User: A phenylalanine sits between an arginine and a tryptophan on one helix of my target, a bacterial Bro-N domain-containing protein. I have a 66-residue minibinder modeled against it.

Target: MDIYDRSAWPPPEANPLVQLFLRGDEWYSNEEIVNALGLAPKRALLSNETVFGHMIDDADTALESRGRLYPGKSISRAHGGQRRMFNRRAFLLAAMRASTTRAAGFRFWLASLLMVEVPHG

Starting binder: SERAELRRMLRRDPDDAGEVLKRLARHHGYFHDDEEGNLRAAVDLLLASIERIFAIARRVEEEERR

Co-folded model of the target and the binder:
Amino acid sequence: MDIYDRSAWPPPEANPLVQLFLRGDEWYSNEEIVNALGLAPKRALLSNETVFGHMIDDADTALESRGRLYPGKSISRAHGGQRRMFNRRAFLLAAMRASTTRAAGFRFWLASLLMVEVPHG
Amino acid sequence: SERAELRRMLRRDPDDAGEVLKRLARHHGYFHDDEEGNLRAAVDLLLASIERIFAIARRVEEEERR
């Protein structure tokens, strides 16, 4: 029996937040985060005021245009043809704040991993 | 001590994981009196630990093959 014997939540391979996090990306699109968190509507725009609790700044955001990423740009300035992008810090803040079942399971998974200590520390 | 207490807290109620993460960050000197500060601290700990988290996750996945 290991630390992942979780009777109340689906296994990590079934949790979209875990799977998105494990990609190891540094930047995530608005749509990816909304879908992984289980928010509605599925095309909602993430906002610093609500989802992030005013806890991100322009360094946590970027605009994407025609496949190019422009980090450090305010998402409030996005226009048609541009996608809002968020770094890993913003993603983790959203996951810590969310009240969805997926977010609760993701937090449990993270905490469980941090309780597993490698001998050299 | 605090880490052992946090392990007990997590075993008792998995829904306390967010609090466990915030309190673990406090041990690294990131204590705050409000929710915003505690969330920032928890995320800072996770980011500082990111390579360890990925390494442990891979090891656990390999061990879960039955």

Model: That is target F108, part of a largely hydrophobic site bordered by arginines. The binder's first two helices face target R107 to M115, while its long third helix reaches across to target M55, L92 and F21. All structures here are computed, so every effect on binding is a prediction, not a measurement.

User: What does L10Y/F54L/E64S do to the binder?

Model: Computed binding goes down sharply. Binder Y10 keeps target F108 but trades A111 for S112. On helix 3, the smaller L54 retains target F21 and loses L22 and G24, while position 64 has little contact either way. Both altered patches may contribute.

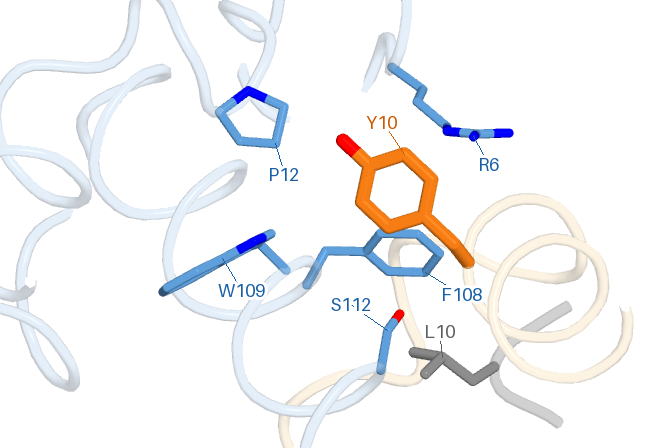
L10Y by target F108, W109 and S112, with the old binder overlaid on the new pose; old side chains are gray, new ones orange and target residues blue. Only one of the repeated predictions is pictured each time, with dashes for its possible hydrogen bonds; only those that persist from model to model count as bonds in the text.

User: And L10F/I56W?

Model: This mutant also scores far below the start. Both rings keep the old contacts and add to them, but binder R3 loses its hydrogen bond to the backbone of target L114, and binder I53 leaves target L110. The added bulk may disturb the fit nearby.

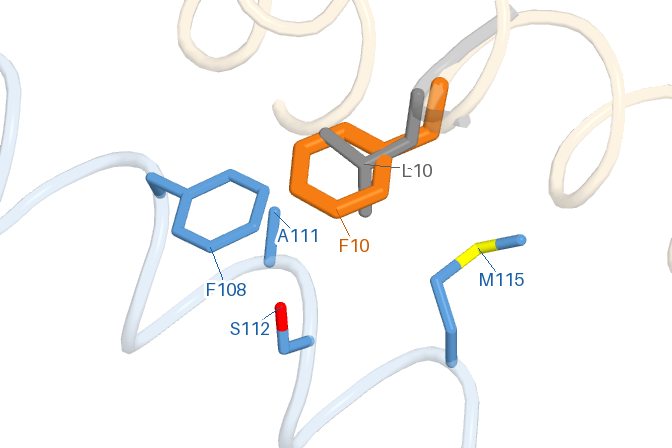
L10F with target F108, A111, S112 and M115.

User: What about I50S/F54L?

Model: It underperforms in silico. Binder S50 hydrogen-bonds to target R88 but gives up packing against F21, and L54 no longer reaches target G24. A polar contact may be poor compensation for that hydrophobic cover.

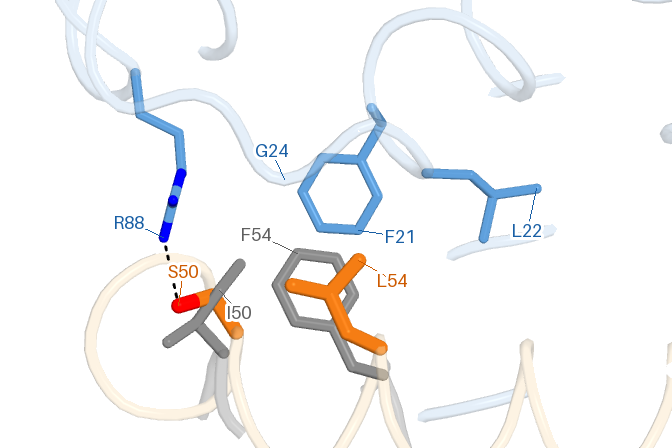
I50S and F54L with target F21, L22, G24 and R88.

User: How does L10N/A42V/S49I fare?

Model: It brings a large predicted loss, with no reliable binding pose. Binder L10 normally rests on target F108 and A111, a greasy surface that probably suits asparagine poorly. The other swaps enlarge residues that only graze the target, and they could also be responsible.

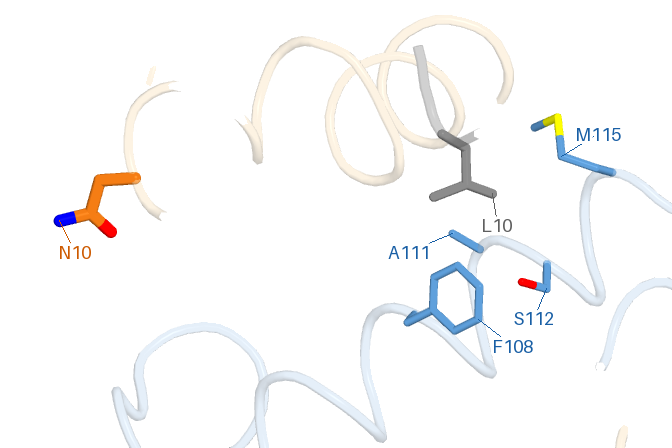
L10N overlaid on the starting pose, near target F108, A111, S112 and M115.

User: What happens with R7T/I53W?

Model: Computed binding falls steeply, and the binder cannot be placed confidently. Threonine is probably too short to replace binder R7's hydrogen bond to the backbone of target M115. Tryptophan may also crowd the spot where binder I53 meets target L110 and L114.

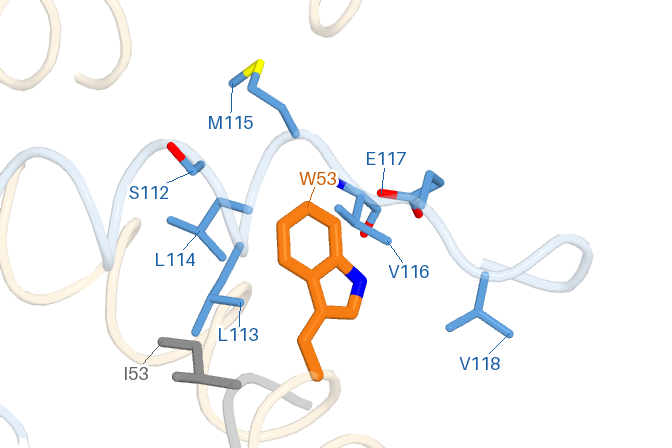
I53W overlaid on the starting pose, beside target S112 to V118.

User: And I50F/V60A/E61L?

Model: These swaps are predicted to diminish binding. Binder F50 adds target G24 to F21 and R88, but A60 lets go of target Y4, and binder I53 loses target L110. Position 61 makes no lasting contact before or after. The lost packing may outweigh the ring's extra reach.

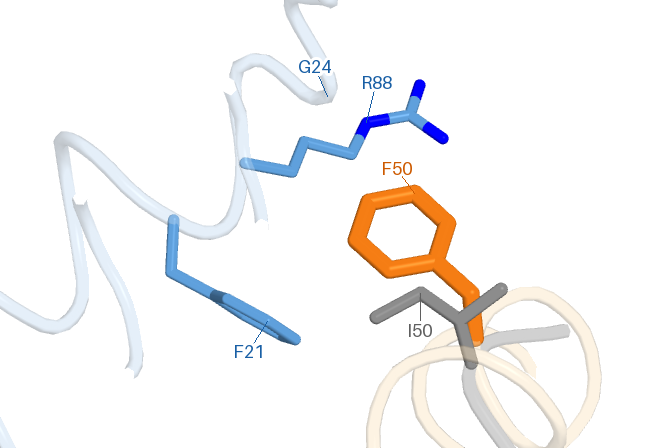
I50F with target F21, G24 and R88.

User: What about R40I/F54Y/I56L?

Model: This mutant outperforms the start in silico and becomes the current lead. Binder I40 still lies against target M55, without placing a positive charge near target R89. Y54 preserves the ring's contacts with target F21, L22 and G24, while L56 keeps target L113 but drops V116. Relief of charge repulsion is a plausible cause, though no swap is tested alone.

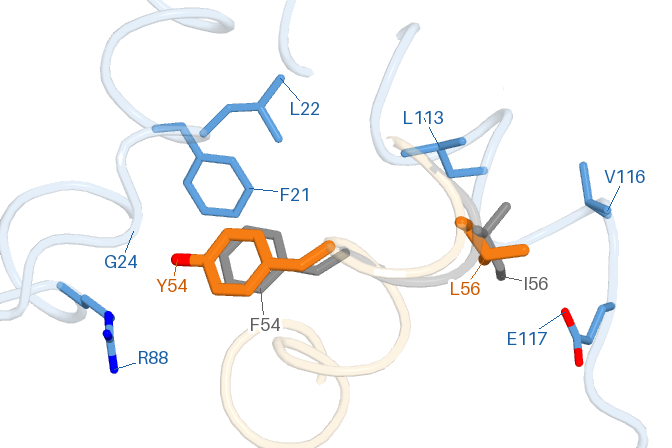
F54Y and I56L with target F21, L22, G24, L113 and V116.

User: How does R7H/A17E/L45G do on that background?

Model: It scores far below the current lead. The binder shifts, and none of the new residues holds a steady contact. Binder R7's bond to target M115 disappears, as does A17's packing on target R107 and F108. Glycine may also destabilize helix 3.

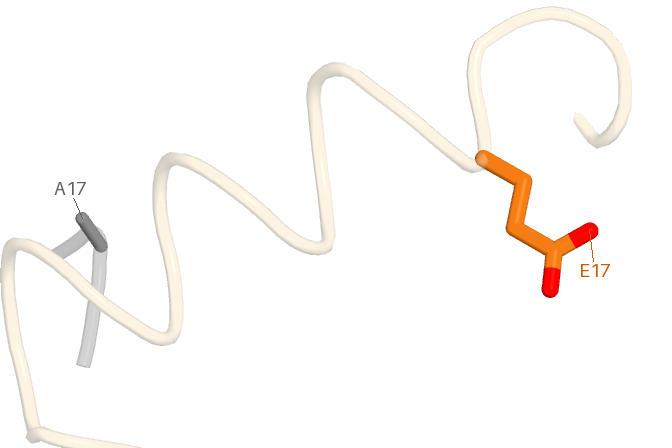
A17E, with the old binder overlaid on the new pose and no target residue close enough to draw.

User: And D15S/R59A?

Model: Computed binding goes up, making this the current lead. In the binder's loop, S15 touches target Y4 as well as W9, which D15 already meets. A small neutral residue may settle more easily against those rings. Position 59 has no stable target contact in either form, so contacts cannot explain any part it plays.

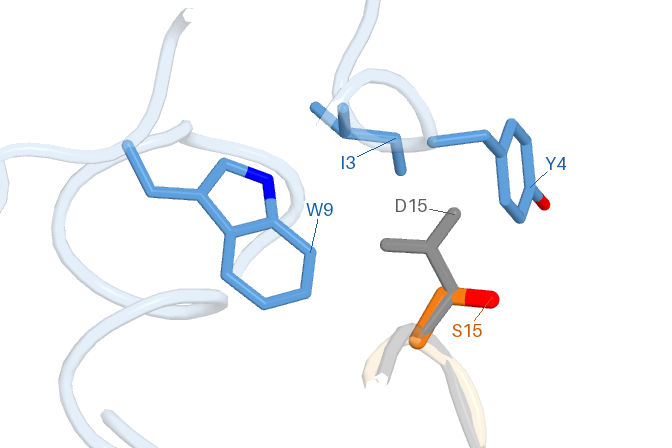
D15S with target I3, Y4 and W9.

User: What does P14D/L21E/V43I do?

Model: The predicted loss is large, and the pose moves. Binder D14 abandons the proline's contacts with target R6, W9 and F108. Binder E21 leaves target M96, L110 and A111 for L114 and M115, while I43 keeps the valine's partners. Acids on hydrophobic surfaces are the likeliest cause.

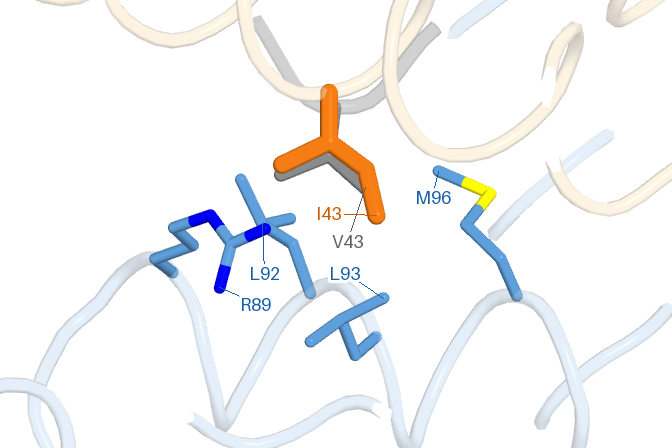
V43I with target R89, L92, L93 and M96.

User: How about L46K/R52W?

Model: It underperforms heavily in silico, yielding no dependable pose. Binder L46 packs against target L92 and L110, where burying a lysine's charge would probably be costly. Binder R52 only brushes the target in the current lead, so tryptophan's effect is unclear.

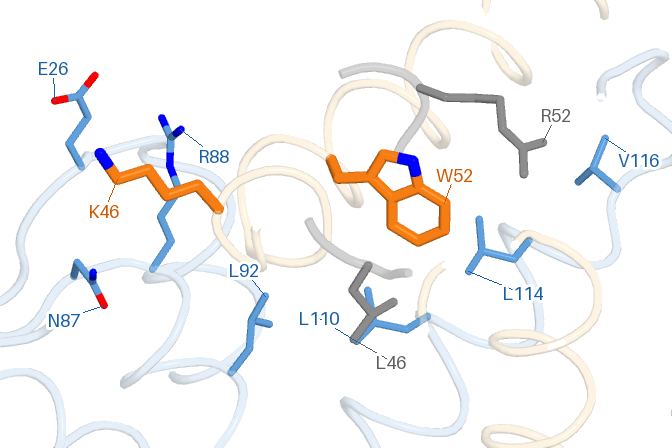
L46K and R52W overlaid on the lead's pose, near target L92, L110, L114 and V116.

User: And I40V/L45F/Y54R?

Model: Computed binding is about unchanged, and the current lead stays. Binder V40 still meets target M55, and F45 only skims target L114. Binder R54 exchanges ring packing on target F21 and G24 for a hydrogen bond to the backbone of L22, perhaps an even trade.

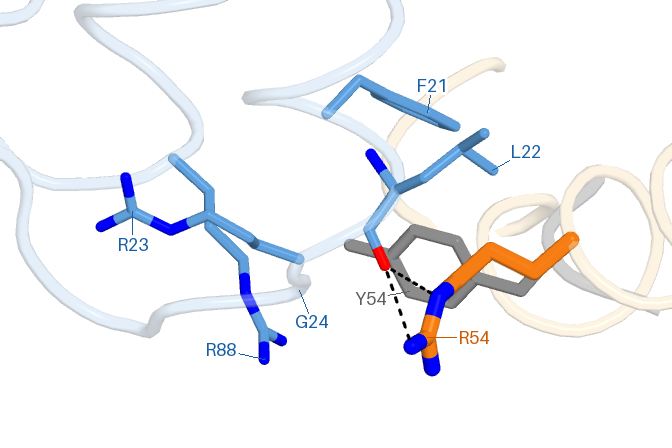
Y54R with target F21, L22, R23, G24 and R88.

User: What about A17V/L24I?

Model: The pair is predicted to diminish binding greatly. Binder V17 keeps target R107 but loses F108, and I24 comes away from target L114 and M115. Binder R7 also loses its backbone bond. Both new residues branch close to the main chain, which may fit these helical positions badly.

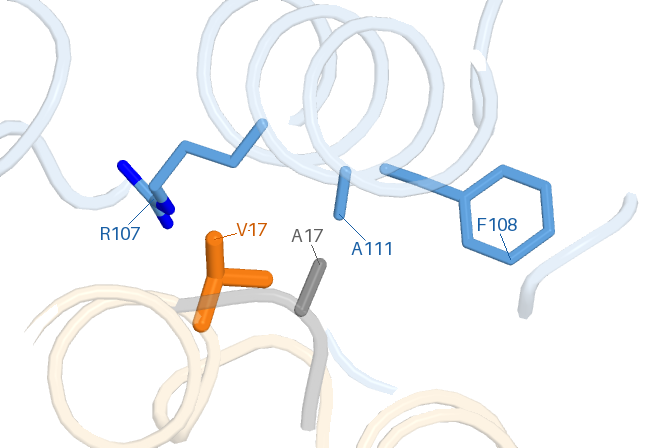
A17V with target R107, F108 and A111.

User: How does L6K/R7L/Y54N fare?

Model: Computed binding drops a long way, with no trustworthy pose. Leucine's side chain cannot supply binder R7's hydrogen bond, and N54 lacks the ring that covers target F21. Binder position 6 has only marginal contact in the current lead. The swaps' effects cannot be separated.

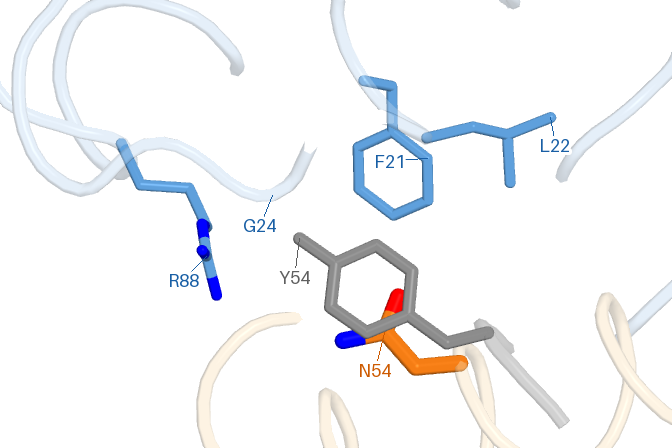
Y54N with target F21, L22, G24 and R88.

User: And V20A/L24S/L46K?

Model: It scores well below the current lead, again without a settled pose. Binder K46 would bring charge toward target L92 and L110, while S24 and A20 would remove hydrophobic bulk near target M115.

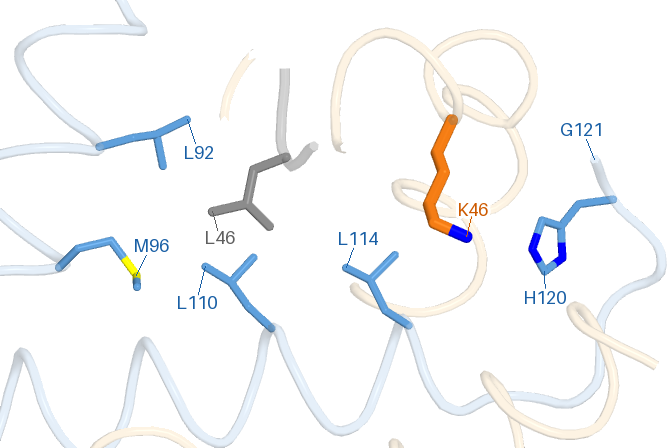
L46K overlaid on the lead's pose, near target L92, M96, L110 and L114.

User: What does A17R/L47V do?

Model: It gives a large predicted loss. Binder R17 keeps target R107 and F108 and adds A111, but its charge sits near target R6, and binder L10 and P14 both lose target F108. The shorter V47 keeps target R89 while losing R88 and L92. Crowding, repulsion and thinner packing may all contribute.

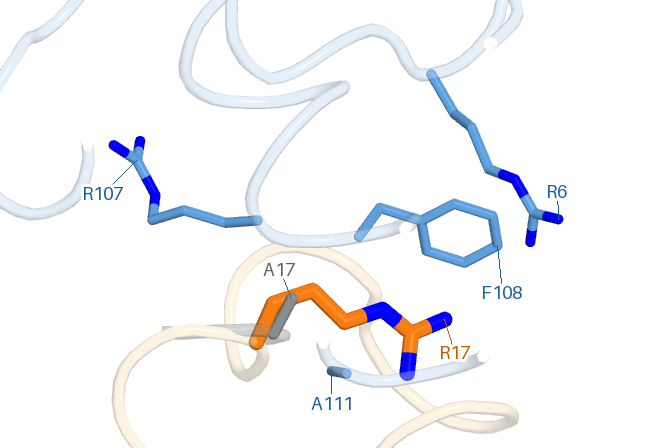
A17R with target R6, R107, F108 and A111.

User: Which design is best overall, and what does this target want?

Model: The best carries R40I/F54Y/I56L plus D15S/R59A. It scores above the start and has a confidently modeled interface.

Final binder: SERAELRRMLRRDPSDAGEVLKRLARHHGYFHDDEEGNLIAAVDLLLASIERIYALARAVEEEERR

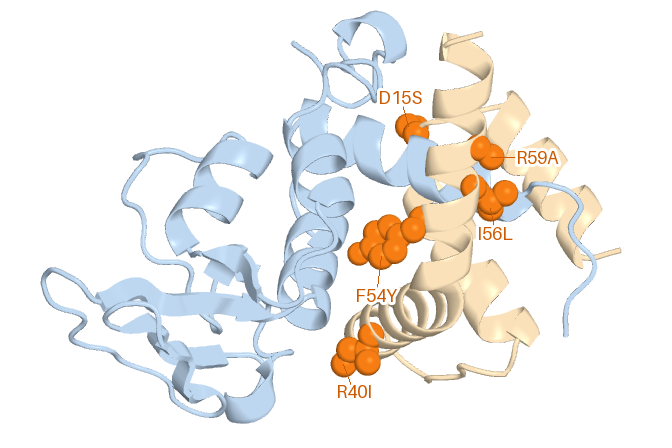
The final complex, with the target pale blue, the binder pale orange and changed side chains as orange spheres.

Since the swaps come in groups, preferences at single positions are inferences. The predictions favor compact nonpolar residues around target F108, namely binder L10, P14 and A17. They favor leucines at binder 21, 24, 46 and 47, with V43 and I53, over the hydrophobic surface that includes target L92, M96, L110 and L114. Binder R3 and R7 supply hydrogen bonds to the backbone of target L114 and M115.

Near target F21, the preferred pair is binder I50 and Y54, although arginine at 54 appears tolerated. Neutral residues seem to suit binder 40, near target R89, and binder 15, beside target Y4 and W9. The predictions argue against charges at binder 14, 17, 21 or 46, large rings at 10 or 53, and replacing R7.